Side-chain replacements in a minibinder against a colicin D immunity protein domain

The site poses a problem of mixed chemistry: aromatic and aliphatic side chains on the target's helices lie among acidic groups, so a partner must cover nonpolar surface without stranding charges. The target is a colicin D immunity protein domain-containing protein from Nonomuraea, and the binder is an 83-residue minibinder. All structures here are modeled, so every effect on binding is a prediction, not a measurement.

Target sequence: MSTDWARVADMLDTVANLLDGGPGLSPDGAVRIALAGHPNAQIPDDYSEVSRFYDEVTMALVCDHADLYLGRESDPLPADEINAEEGARAARAAAVRLRSYLH

Starting binder: MSEEEEELEEKAVEKFEDIIEHMDDAYEFLKKLYKGSENPEVAEKALEKFEEMMDKKLRKVAKYFAKNLGNEELYEELLELID

The two are predicted to dock like this:
């Protein structure tokens, strides 16, 4: 049981495309749409494949957002507080980083 | 306690250990991935919040396993594995 980081990278591109189309959409909402079809979809708090995938995708996005937009003195923002423009760029950066590391 | 109940509890412990290992592997992968980033200290703060969230999730899973098997001692045993 290990994370499929290539699938995470693919999902981050999907999330970025959703954010491009929805300026009022948060990255958290975009990930929920990609996984469950609705920006307010309930993701189980269990340890299902869906719950793990949600966590992994959102974490990679949040980390790259912090790397791109926040200084060393700042605190990271959760995925529901990142705007769509910065979220889309962070998601694509995370996808590139993941694919580059895997090769 | 029956033999069937003991077997189910042992499998629950094994599954719980697998979940912990998977979470640890994902966390360590992300730490390595962002170690060389432009602002690794801020990314590390985000990963610490992720670790806190994973700990809360593990505690909920432990409670769920113990409730399903009707075994309060199992809950305490599973919690010890997290620490």
């Amino acid at each position: 049981m290990s994370t499929d980081w290539a699938r995470v990278a693919d999902m981050l591109d999907t999330v970025a495309n959703l954010l491009d189309g929805g300026p009022g959409l948060s990255p958290d909402g975009a990930v929920r749409i990609a996984l469950a079809g609705h920006p307010n979809a309930q993701i189980p708090d269990d340890y299902s494949e869906v719950s793990r995938f949600y966590d992994e995708v959102t974490m990679a996005l949040v980390c790259d957002h912090a790397d791109l937009y926040l200084g060393r003195e700042s605190d990271p923002l959760p995925a529901d507080e990142i705007n769509a423009e910065e979220g889309a760029r962070a998601a694509r950066a995370a996808a590139v980083r993941l694919r580059s590391y895997l090769h | 306690m029956s033999e069937e109940e003991e077997e189910l509890e042992e499998k629950a412990v094994e599954k719980f250990e697998d979940i912990i290992e998977h979470m640890d592997d994902a966390y360590e992968f992300l730490k390595k991935l962002y170690k060389g980033s432009e602002n690794p200290e801020v990314a590390e703060k985000a990963l610490e919040k992720f670790e806190e969230m994973m700990d809360k999730k593990l505690r909920k899973v432990a409670k769920y396993f113990a409730k399903n098997l009707g075994n309060e001692e199992l809950y305490e045993e599973l919690l010890e594995l997290i620490d």

The binder meets the target through its first two helices and the loop between them. Each step modifies, and is compared with, the best design so far, called the baseline.

Step 1. E41L/L47A makes predicted binding much weaker, and the baseline stands. Both positions lie in binder helix 2, where Glu41 forms a salt bridge with target Arg72 and Leu47 rests against target Cys63. The variant has no reliable placement on the target. Losing an ion pair and shrinking a nonpolar contact could each contribute.

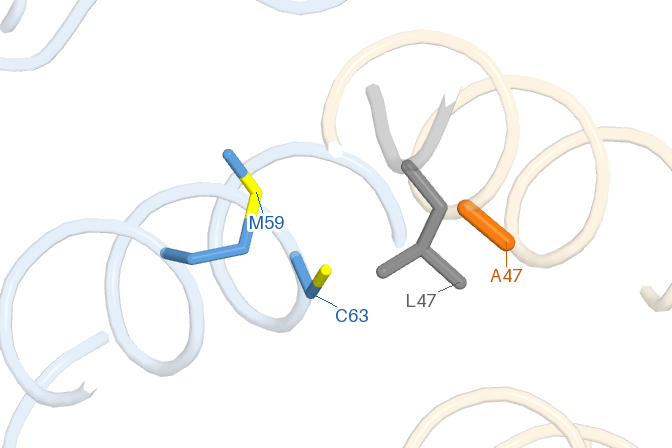
L47A near target Met59 and Cys63, with the old side chain gray, the new one orange and target residues blue. In every panel, a dashed line is a polar contact in that particular model; the discussion ignores those that don't recur across predictions.

Step 2. Y34H/K57Y comes out far behind in the prediction and is dropped. Tyr34, in binder helix 1, lies against target Cys63, Asp64 and Arg97 and hydrogen-bonds to Asp64 and the Ala60 backbone. Binder Lys57, in helix 2, pairs with target Asp55 and hydrogen-bonds to Ser51. No dependable complex emerges, possibly because histidine lacks tyrosine's reach, tyrosine lacks lysine's charge, or both.

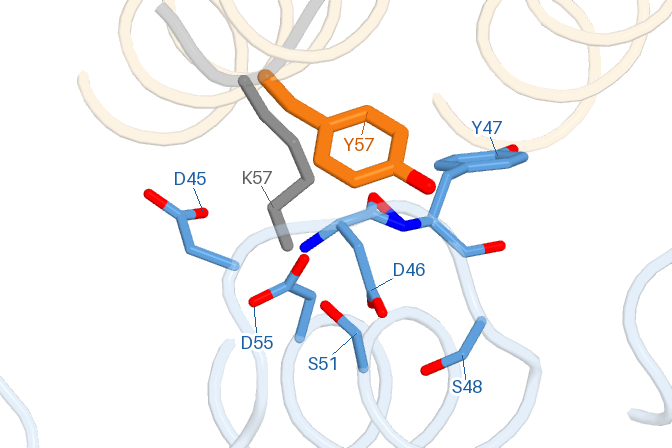
K57Y, overlaid on the earlier design's pose, near target Asp45, Ser51 and Asp55.

Step 3. L33M gives a predicted gain and becomes the baseline. In binder helix 1, methionine touches the same target residues as leucine: Arg97, Leu98 and Tyr101. Elsewhere, binder His22 adds a hydrogen bond to the target's Met1 backbone. The unchanged local contacts do not explain the gain.

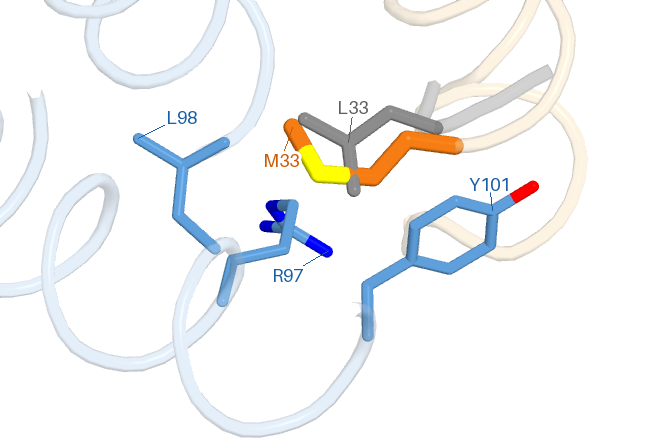
L33M beside target Arg97, Leu98 and Tyr101.

Step 4. With V42A/V61I, predicted binding is stronger, and both helix 2 replacements are kept. Binder Ala42 retains target Ala66 but gives up Leu70, Gly71 and Arg72, while Ile61 only grazes target Asp45, Asp46 and Tyr47. Binder Ala46 and Leu47 newly reach target Val62 and Met59, respectively. The helix may settle better, although neither replacement can be credited alone.

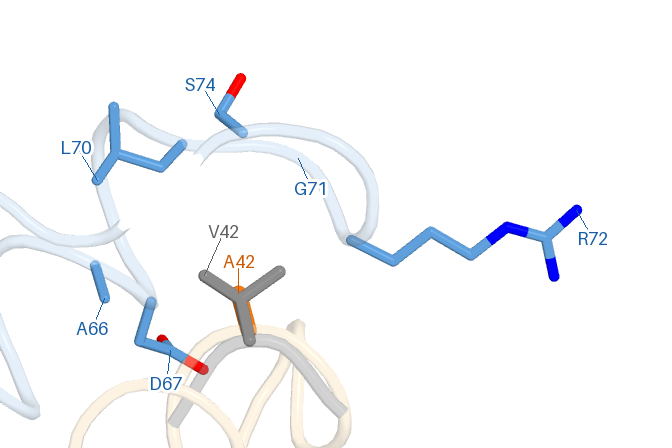
V42A near target Ala66, Leu70, Gly71 and Arg72.

Step 5. I19Y/F50M brings a predicted loss and is rejected. In binder helix 1, Tyr19 keeps target Tyr47 and adds contact with Arg52 and a hydrogen bond to Asp55, but binder His22 and Met23 lose their hold on Tyr47. In helix 2, Met50 keeps only target Met59, whereas phenylalanine also covers Asp55 and Thr58. The new hydrogen bond apparently cannot offset these changes.

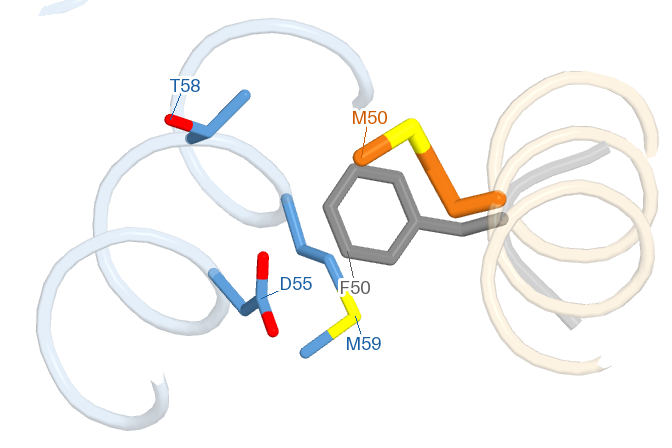
F50M beside target Asp55, Thr58 and Met59.

Step 6. A26R/Y64K comes out ahead in the prediction and forms the new baseline. Ala26, in binder helix 1, touches only target Trp5; arginine keeps that contact, extends to Met59 and forms a salt bridge with Glu56. Its aliphatic stem and charged tip suit this mixed surface, making it the likelier contributor. Binder position 64 has no persistent target contact as either residue, but its effect is not isolated.

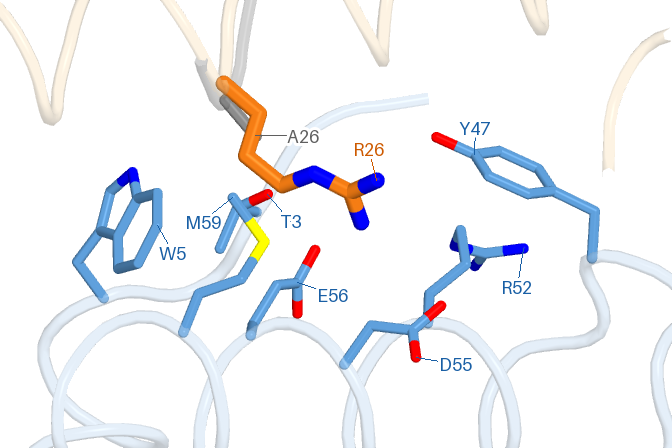
A26R among target Trp5, Glu56 and Met59.

Step 7. A46E produces a large predicted loss and is discarded. Ala46, in binder helix 2, sits against target Cys63 and Pro76, and with glutamate there the model finds no convincing binding arrangement. A long, charged side chain probably fits poorly between these nonpolar neighbors.

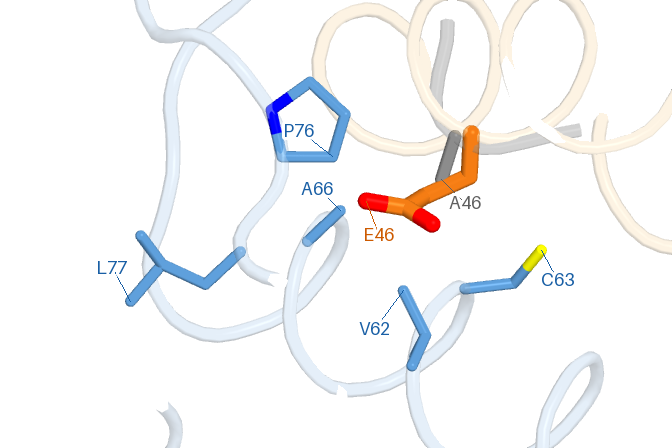
A46E, overlaid on the earlier design's pose, near target Val62, Cys63 and Pro76.

Step 8. Predicted binding is much weaker for L30I/M33H, so the baseline is unchanged. In binder helix 1, Ile30 keeps target Trp5 but loses Met59, and His33 keeps target Tyr101 but loses Arg97 and Leu98. Binder Phe29 also loses Leu98. Branching near the backbone at one position and polarity at the other plausibly loosen this nonpolar cluster, despite a renewed salt bridge from binder Glu41 to target Arg72.

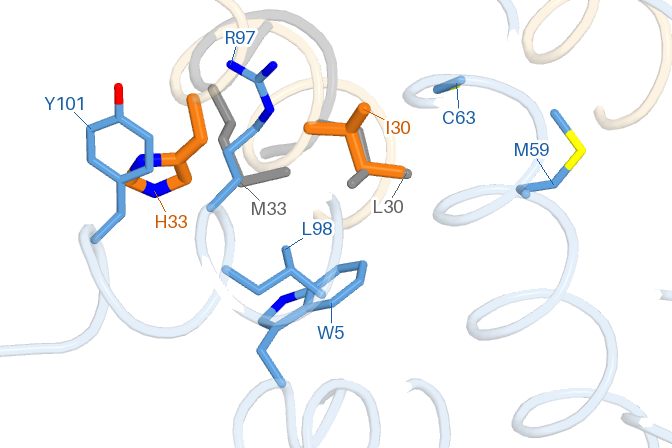
L30I/M33H near target Trp5, Met59, Arg97, Leu98 and Tyr101.

Step 9. F29R/A43N falls far behind in the prediction and is not retained. Phe29, in binder helix 1, nestles among target Trp5, Leu98, Tyr101 and Leu102, while Ala43 in helix 2 just brushes target Cys63 and Ala66. The variant cannot be placed with confidence. Putting a charge into the hydrophobic cluster is the more obvious suspect, though asparagine may contribute.

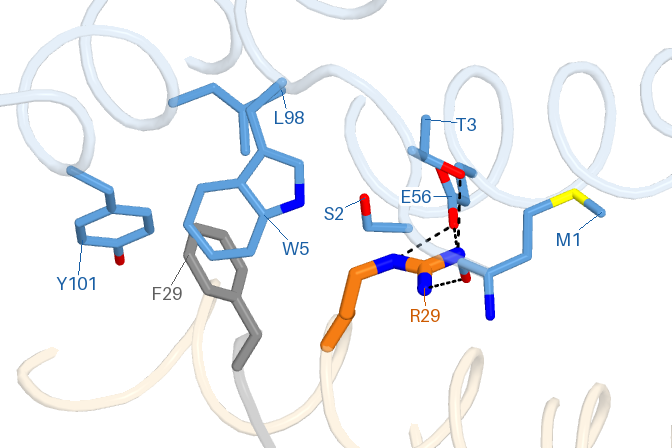
F29R near target Trp5, Leu98 and Tyr101.

Step 10. A42L/K45L leaves predicted binding about the same, and the baseline stays. In binder helix 2, Leu42 contacts target Leu70 in place of Ala66, and Leu45 keeps target Pro76 while forfeiting the salt bridge to Asp75. That ion pair appears dispensable, unless the new nonpolar contact compensates.

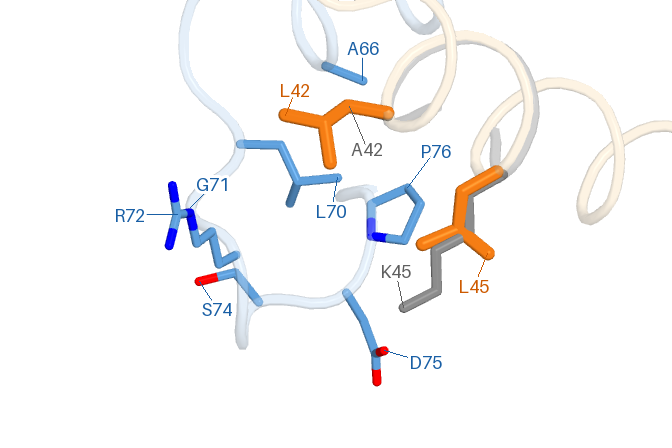
A42L/K45L near target Ala66, Leu70, Asp75 and Pro76.

Step 11. A42R comes out level in the prediction and is not adopted. Binder Arg42 keeps target Ala66 and adds hydrogen bonds to the backbone of Asp67 and Leu70, while binder Lys45 loses its salt bridge to target Asp75. Position 42 seems to have room for varied side chains, with little reward for extra contacts.

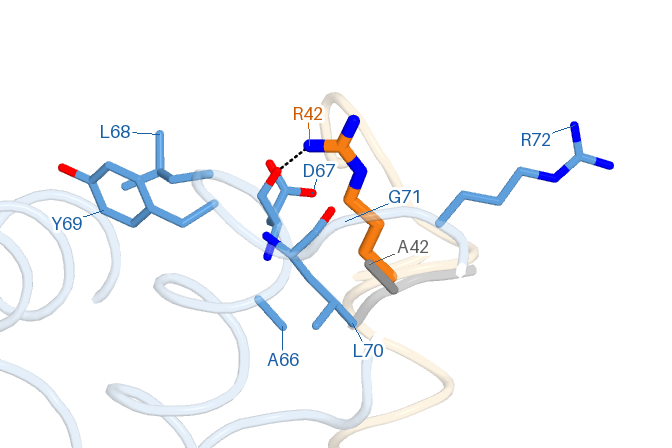
A42R beside target Ala66, Asp67 and Leu70.

Step 12. A large predicted loss follows I19V/L30N, which is set aside. Binder Val19 still touches target Tyr47, but Asn30 scarcely reaches target Trp5 and Met59, both of which leucine covers. Binder Tyr34 and Glu38 also lose hydrogen bonds, to target Ala60 and Asp67 respectively. Together with step 8, this suggests a need for leucine's shape and nonpolar character, although both tests involve a second replacement.

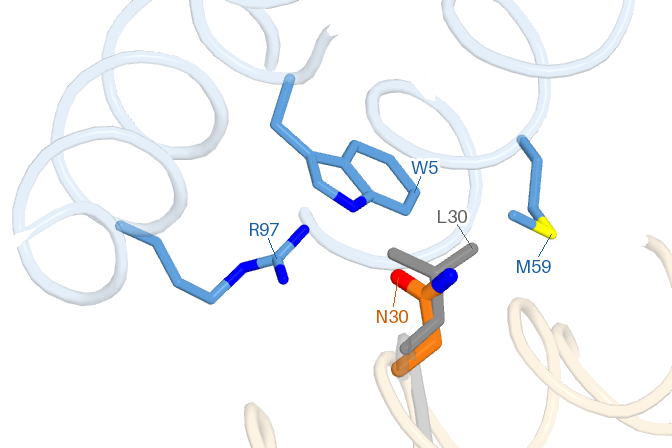
L30N near target Trp5, Met59 and Arg97.

Step 13. M33L makes no appreciable predicted difference, so methionine stays. The restored binder leucine meets target Arg97, Leu98 and Tyr101 as before. Methionine's advantage in step 3 therefore seems to depend on the surrounding sequence or to be less secure than it first appears.

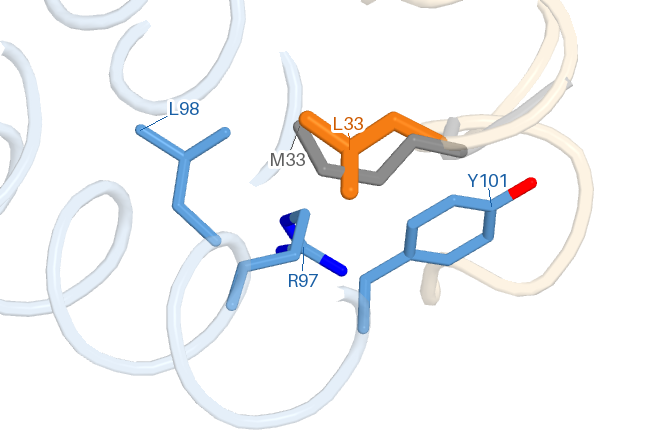
M33L beside target Arg97, Leu98 and Tyr101.

Step 14. M33L/M54N roughly ties with the baseline in the prediction and is not carried forward. Binder Leu33 again preserves its contacts. Met54, in binder helix 2, only skims target Asp55, and asparagine makes no lasting contact, suggesting that this position contributes little.

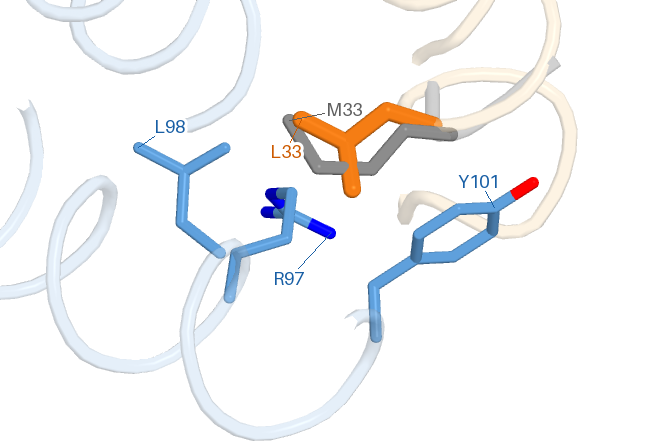
M33L, from the M33L/M54N variant, with target Arg97, Leu98 and Tyr101.

Step 15. Predicted binding is essentially unchanged by E41D, and glutamate remains. Binder Glu41 now has only marginal contact with target Arg72; the shorter aspartate lies against it without forming a salt bridge. Either acid appears acceptable here.

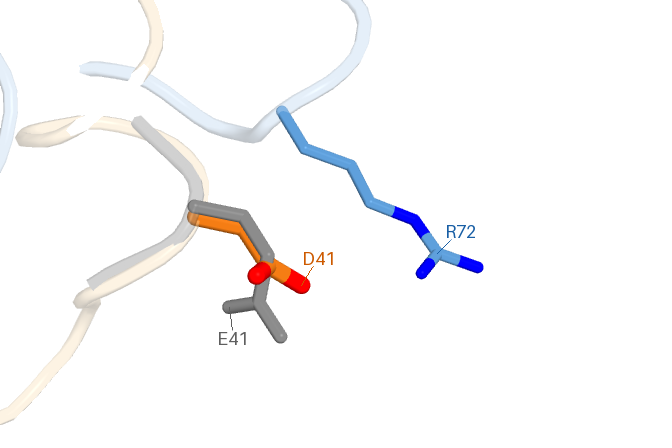
E41D beside target Arg72.

Step 16. I19Y/A46T yields neither a predicted gain nor a loss, and the baseline holds. Binder Tyr19 touches target Met1 and Tyr47, while Thr46 adds target Val62 to Cys63 and Pro76. Binder Lys57 trades its salt bridge to target Asp45 for a hydrogen bond to Ser51. Small, uncharged threonine seems to fit where glutamate does not. Tolerance of Tyr19 here hints that F50M causes the loss in step 5, though the backgrounds differ.

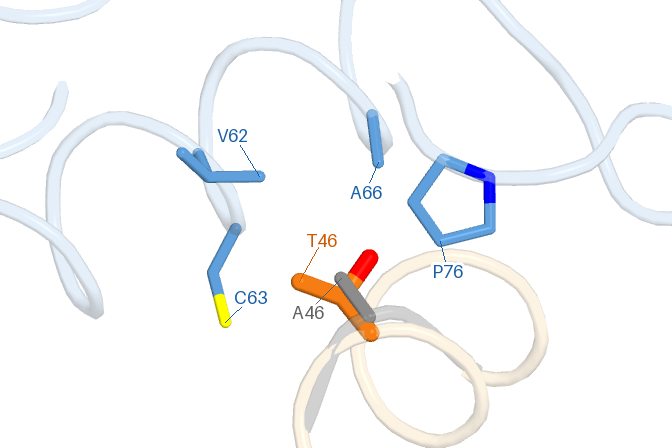
A46T among target Val62, Cys63 and Pro76.

The best design is the baseline from step 6, carrying A26R/L33M/V42A/V61I/Y64K. Its interface is modeled with confidence, and its predicted binding is much stronger than that of the starting design.

Final binder: MSEEEEELEEKAVEKFEDIIEHMDDRYEFLKKMYKGSENPEAAEKALEKFEEMMDKKLRKIAKKFAKNLGNEELYEELLELID

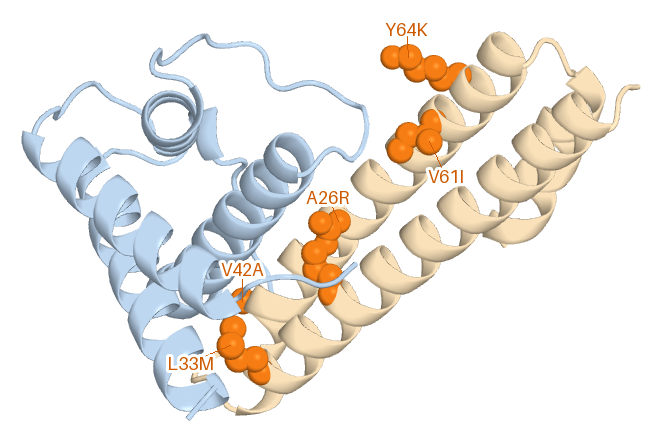
The final complex, with the target pale blue, the binder pale orange and side chains that differ from the start as orange spheres.

The predictions favor a nonpolar core on binder helix 1: Phe29, Leu30 and methionine or leucine at position 33, covering target Trp5, Met59, Leu98 and Tyr101. Beside it, binder Arg26 pairs with target Glu56, and Tyr34 hydrogen-bonds to target Ala60 and Asp64. On helix 2, they favor a small, uncharged residue at 46 and retention of Leu47 and Phe50 against target Cys63 and Met59, with Lys57 facing target Asp45 and Asp55. Most of these preferences are inferred from paired replacements. Binder His22 on target Tyr47 and the connecting loop on target Asp67 also carry contacts but are untested, whereas binder positions 42, 45 and 54 appear permissive. The modeled results argue against glutamate at binder position 46, polar or charged residues at 29, 30 and 33, and accepting new hydrogen bonds at the expense of nonpolar packing.